The target is the tRNA threonylcarbamoyladenosine biosynthesis protein TsaE from Gammaproteobacteria.

Target sequence: MNQMTKILVNETETAAFATAFADAMHKNNGLAAKLYLYGNLGAGKTTFSRYFIQAFGMDGPVKSQTYTLIEPYEFEGFTLLHCDLYRLASPLEIYDLGLLEEESAMWLIEWPEKGEGVLPKSDLNLRLNRTGETLTLELEAVSALGEAILAEL

Starting minibinder sequence: MSALVRFLRFLLRLLDGDDDDRFERFQRSRGFLQRLADWQIFRAERRLRRASGDEARRYAAELRAYRQIADRIENARDDADLDAFERFLRELRQ

The two are predicted to dock like this:
């Protein structure tokens, strides 16, 4: 299975799907998976990211800062890096950030197109589109790990 | 090239210039720079926990440097502070 579409009609369904997604990551040794989130401003990337990060058992709120670039979250047995590349001036700046050296971490990257030419291939691409409260989430597996994770969803 | 040296080059490029608005430009970037420094601290702390011997000493030195950088980013109040910050960064690079 290489592709899947989910229609999530409210935030309760979004939170439930994010939980199922996190469980699928655990079952498939996906804790180092590279997840790229696409979509326009307001498409729900940050909202989905918040539910997804929380699903791994985070205490307290996911950080929301004016200049979010890379936020690490430490969980038992792995680290998740939540990255928002929207304000990146050039893909080449990624080399200066040290992100590429963190291959053992899970990557959750918003605006991955800002790093085109420098970012490696993902395991899964998530394309988000919001209409009202409804979130349409298109998932595409890029690697064998991505395919295994999708099969559990 | 070490992660610290790359970070120092990045910071020195951002501080380059002698125009009248340098401190205001720094102020607009302060939050971004604070987040970058915090990220480097996180990386250095992680690596130090897993290191021993010469590696541990190197990572500990890098961590101290990153913390000093973060402190200066947080506390710079004028162009004189930025001049001192630039001198500090250049000395670390050597």
């Amino acid at each position: 299975m290489n592709q899947m579409t989910k229609i999530l009609v409210n935030e309760t369904e979004t939170a439930a799907f994010a939980t199922a997604f996190a469980d699928a990551m655990h079952k498939n040794n996906g804790l180092a998976a590279k997840l790229y989130l696409y979509g326009n401003l307001g498409a729900g990337k940050t909202t989905f990211s918040r539910y997804f990060i929380q699903a791994f058992g985070m205490d307290g709120p996911v950080k929301s800062q004016t200049y979010t670039l890379i936020e690490p979250y430490e969980f038992e047995g792995f680290t998740l890096l939540h990255c928002d590349l929207y304000r990146l001036a050039s893909p080449l700046e990624i080399y200066d950030l040290g992100l590429l050296e963190e291959e053992s971490a899970m990557w959750l990257i918003e605006w991955p197109e800002k790093g085109e030419g420098v970012l490696p291939k993902s395991d899964l691409n998530l394309r988000l589109n919001r209409t009202g409260e409804t979130l349409t989430l298109e998932l595409e597996a890029v690697s064998a790990l991505g395919e295994a994770i999708l099969a559990e969803l | 090239m070490s992660a610290l040296v790359r970070f120092l080059r990045f910071l020195l490029r951002l501080l380059d210039g002698d125009d009248d608005d340098r401190f205001e430009r720094f102020q607009r970037s302060r939050g971004f720079l604070q987040r970058l420094a915090d990220w480097q601290i996180f990386r250095a702390e992680r690596r130090l926990r897993r290191a021993s011997g010469d590696e541990a000493r190197r990572y500990a030195a890098e961590l101290r440097a990153y913390r000093q950088i973060a402190d200066r980013i947080e506390n710079a109040r004028d162009d004189a502070d930025l001049d001192a910050f630039e001198r500090f960064l250049r000395e670390l690079r050597q």

All structures and binding outcomes described here are computed predictions, and none has been measured.

## Trial 1: F42L

Swapping F42L into the binder's second helix is predicted to impair binding. F42 rests against P72, E74 and T79 on the target's strands, whereas the leucine variant cannot be placed reliably on the target. A smaller, branched side chain probably covers this surface less well. The starting design remains the baseline.

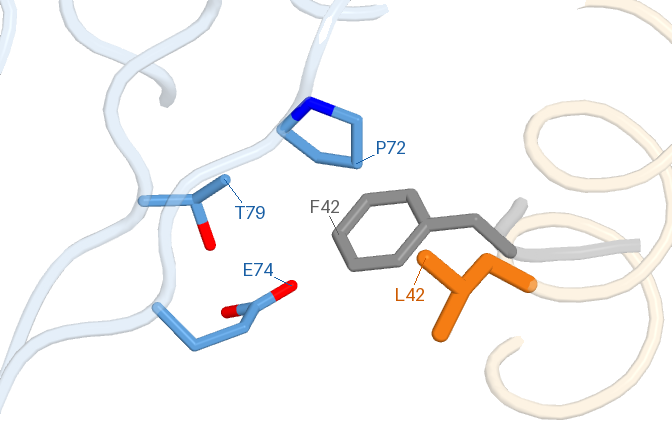
F42L beside target P72, E74 and T79, with the old side chain gray, the new one orange and target residues blue. Throughout, dashed lines are the polar contacts of just the one model drawn; only those that persist from model to model count as bonds in the text.

## Trial 2: R43H

R43H leaves predicted affinity essentially unchanged and is not kept. Binder R43, also in helix 2, touches target G98 and forms salt bridges with E101 and E102. Histidine contacts the same residues and hydrogen-bonds to the glutamates, which may compensate for the missing salt bridges.

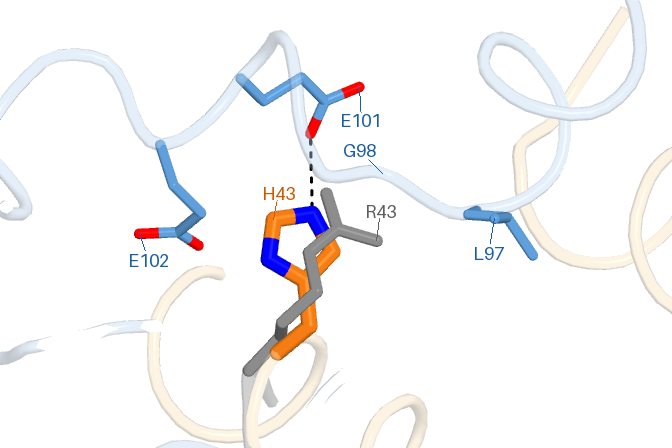
R43H with target L97, G98, E101 and E102.

## Trial 3: R43K

With R43K, the binder is predicted to bind more weakly. Lysine retains the positive charge that suits target E101 and E102, yet no dependable complex emerges. Since histidine is tolerated, hydrogen-bond geometry may matter more than charge alone.

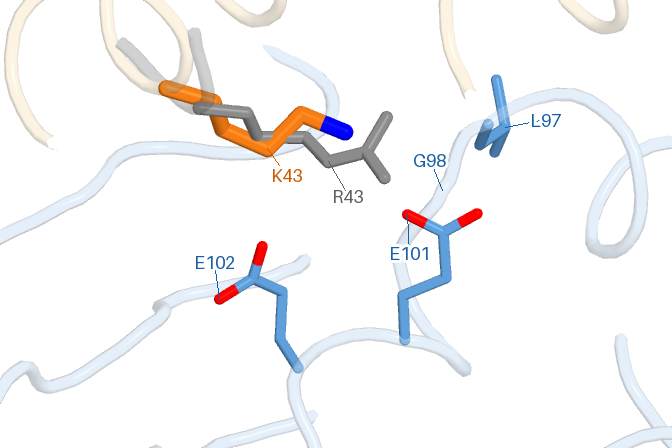
R43K near target L97, G98, E101 and E102.

## Trial 4: R43F

R43F ranks lower than the baseline, and its placement is uncertain. Phenylalanine has a flat ring, as histidine does, but cannot donate hydrogen bonds to the target's glutamates. The position appears to need a suitably shaped polar group.

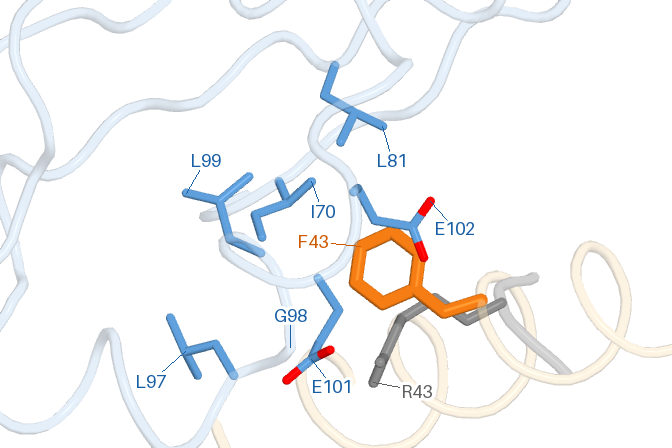
R43F among target I70, L81, L97, G98, L99, E101 and E102.

## Trial 5: F42A and A61R

Together, F42A and A61R are expected to reduce affinity, and the binding mode becomes unclear. Alanine removes the ring that covers target P72, E74 and T79, while binder A61, in helix 3, has no consistent target contact to lose. The leucine result points toward position 42, although these swaps are not separated.

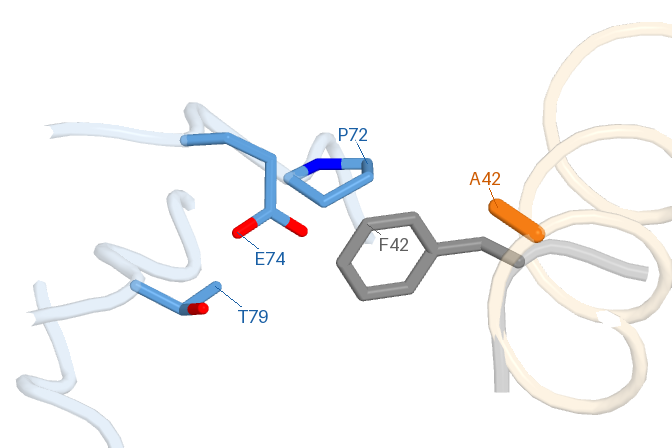
F42A with target P72, E74 and T79.

## Trial 6: F42W

F42W is predicted to improve binding and becomes the baseline. Tryptophan preserves the contacts with target P72, E74 and T79 and adds a hydrogen bond to E74, although binder R35 loses its salt bridge to target E71. Together with the leucine and alanine variants, this suggests a preference for a broad aromatic surface, with a donor as a further benefit.

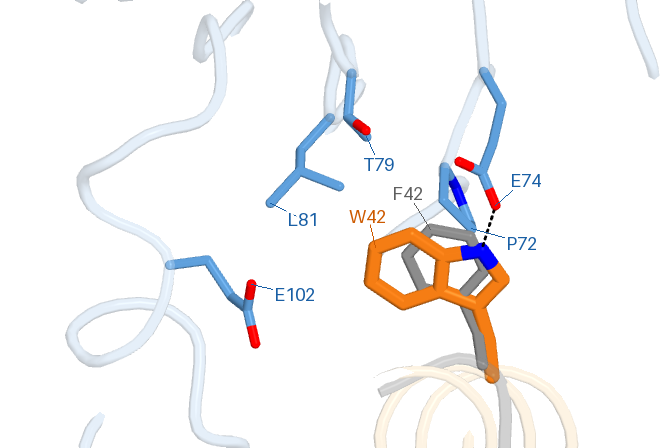
F42W beside target P72, E74, T79, L81 and E102.

## Trial 7: R49K

The helix 2 swap R49K makes no appreciable difference to predicted binding, so the baseline stands. Arginine only grazes target E74, and lysine finds no lasting partner. Elsewhere, binder R35 regains its salt bridge to target E71 and binder F32 loses contact with target Y67. Position 49 seems peripheral.

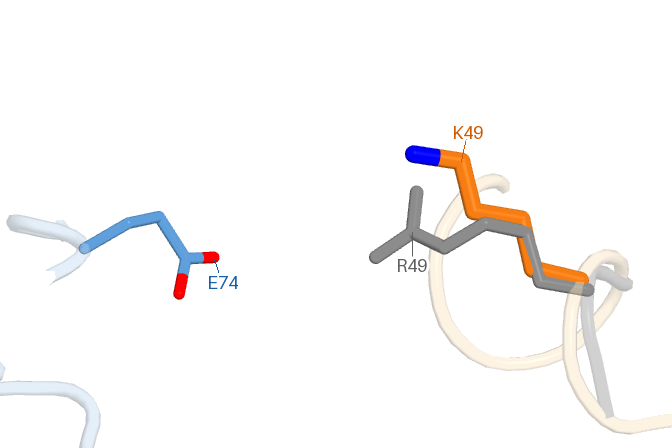
R49K near target E74.

## Trial 8: F32L

F32L ranks level with the baseline and is set aside. In helix 2, binder F32 lies against target Y67 and L69, which leucine only brushes. The aromatic ring therefore appears dispensable here.

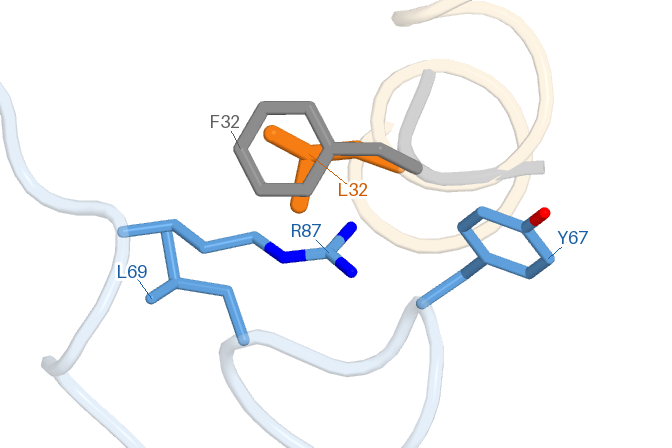
F32L with target Y67, L69 and R87.

## Trial 9: R9A

Predicted affinity holds steady with R9A, which is not adopted. This helix 1 swap removes a salt bridge to target D96, and binder F32 also loses contact with target Y67. The salt bridge may contribute little, as is common for solvent-exposed charge pairs.

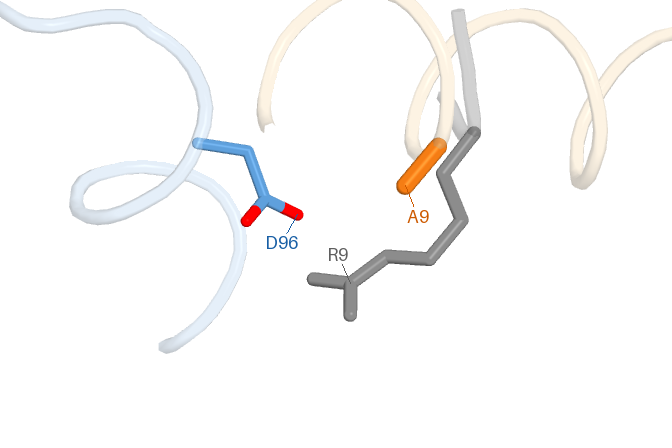
R9A near target D96.

## Trial 10: R43D and R47P

Combining R43D and R47P is expected to reduce affinity sharply, and no reliable complex is obtained. In the baseline, binder R43 pairs with target E101 and E102, and R47 with E101. Aspartate would bring a repelling charge to this acidic patch, while proline removes a salt bridge and may distort helix 2. Either or both could be responsible.

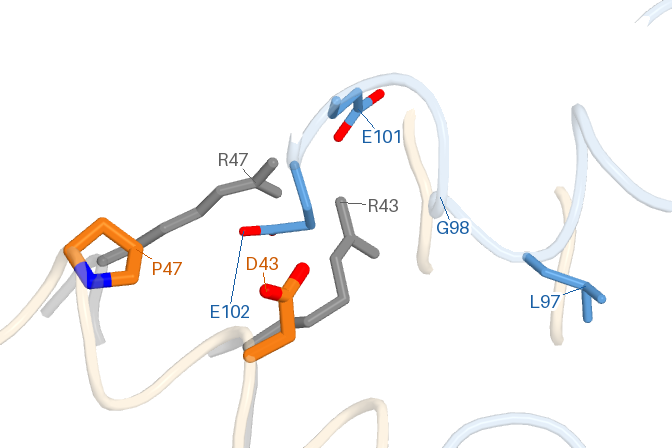
The R43D and R47P variant laid onto the earlier design's pose, with target L97, G98, E101 and E102.

## Trial 11: W39R

The W39R variant is predicted to bind far more weakly, without a well-defined position on the target. Binder W39, in helix 2, nestles against target I70, P72, L81 and E102 and hydrogen-bonds to the backbone of L97. Arginine can donate hydrogen bonds, but probably fills this largely nonpolar site poorly and pays a cost for burying its charge.

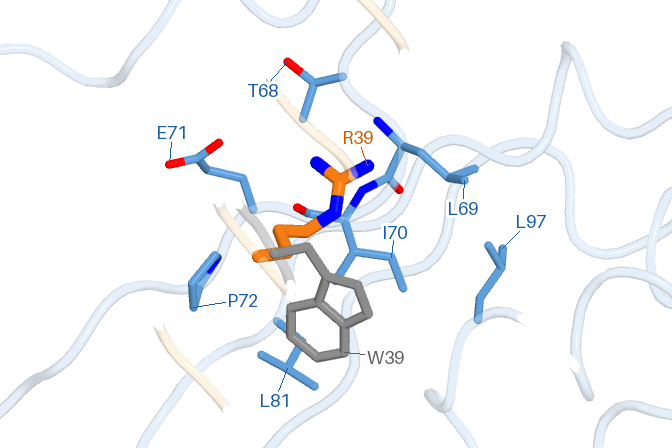
The W39R variant laid onto the earlier design's pose, with target T68, L69, I70, E71, P72, L81 and L97.

## Trial 12: F32M

F32M is expected to enhance affinity greatly and joins F42W in the baseline. Methionine keeps the contact with target L69 but gives up Y67, while binder F7 comes to rest against target L97. Its flexible, unbranched chain may fit better than phenylalanine or leucine, though the contacts do not explain so large a gain.

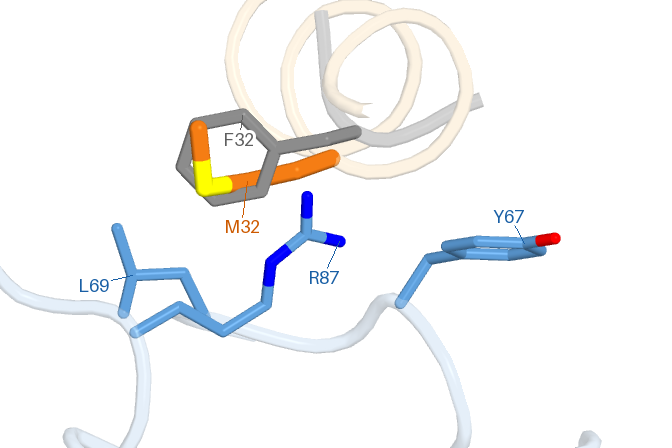
F32M beside target Y67, L69 and R87.

## Trial 13: R6K

R6K, in helix 1, is predicted to be neutral and is not retained. Lysine keeps arginine's contact with target D96 and salt bridge to E101, but loses the contact and backbone hydrogen bond with Y95. Binder F7 also parts from target L97, and binder R47 from its salt bridge with E101. None of these lost interactions seems decisive.

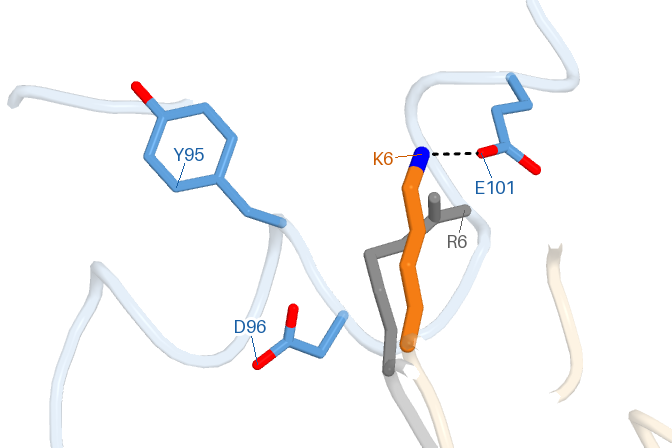
R6K with target Y95, D96 and E101.

## Trial 14: L14R and E86V

With L14R and E86V, the binder is predicted to bind more tightly, and both swaps enter the baseline. In helix 1, L14 has no consistent target contact, whereas arginine forms a salt bridge with target E93 and a hydrogen bond to the backbone of R87. Binder F10 also gains contact with target D96. Position 86, in helix 4, makes no stable target contact before or after. The new arginine is the likelier cause, but neither swap is tested alone.

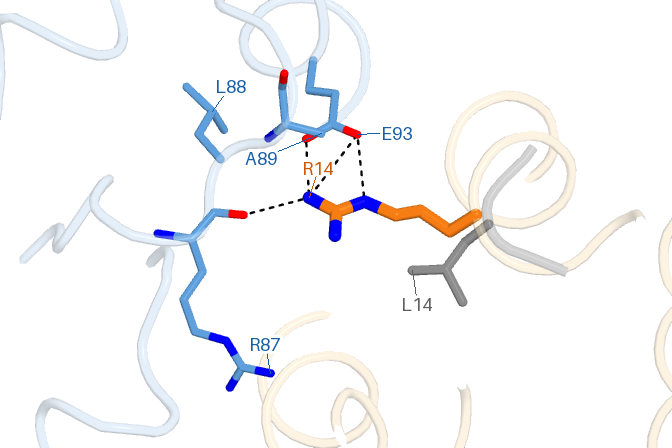
L14R near target R87, L88, A89 and E93.

## Trial 15: F10S and L36A

F10S paired with L36A ranks lower, and the baseline is retained. In helix 1, F10 covers target E93, D96 and L97; serine touches D96 and hydrogen-bonds to E93 but no longer reaches L97. In helix 2, L36 contacts target L69 and L97, whereas alanine merely skims L97. Binder R35 also loses contact with target Y67. Reduced nonpolar coverage plausibly explains the decline, though neither swap can be singled out.

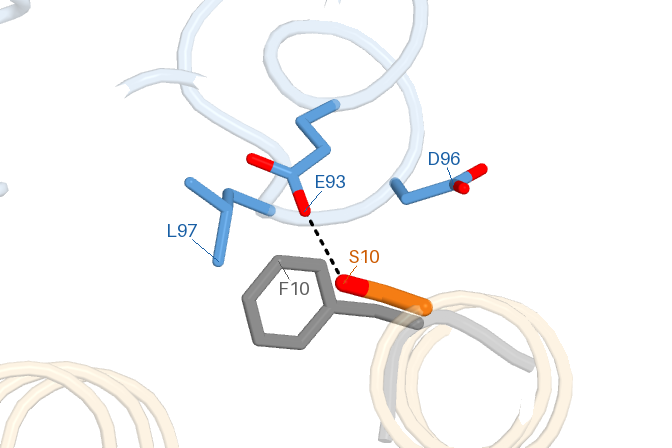
F10S with target E93, D96 and L97.

## What the predictions favor

The best design carries L14R, F32M, F42W and E86V. It ranks far higher than the starting design, and its interface is modelled with confidence.

Final sequence: MSALVRFLRFLLRRLDGDDDDRFERFQRSRGMLQRLADWQIWRAERRLRRASGDEARRYAAELRAYRQIADRIENARDDADLDAFVRFLRELRQ

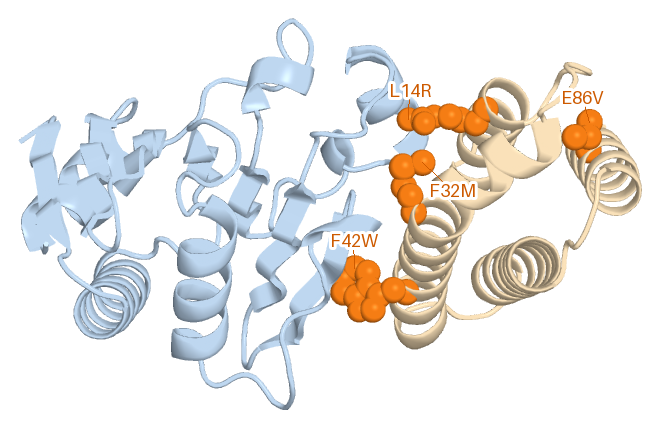
The whole final complex, with the target pale blue, the binder pale orange and side chains that differ from the start as orange spheres.

The predictions favor a nonpolar core built mainly on binder helix 2. They support tryptophan at 39 against target I70, P72 and L81, tryptophan at 42 over target P72, E74 and T79, and methionine at 32 beside target L69. Binder F10 and L36 cover target L97, with evidence for their importance coming only from their joint replacement.

Around this core, the target's acidic residues appear to suit positive charges and hydrogen-bond donors. Arginine or histidine serves at binder position 43, facing target E101 and E102 alongside binder R47, and arginine at 14 probably helps by reaching target E93. Binder positions 6, 9 and 49 tolerate the swaps tried.

The predictions argue against arginine at 39, smaller side chains at 42, lysine or phenylalanine at 43, aspartate at 43 combined with proline at 47, and shrinking positions 10 and 36 together.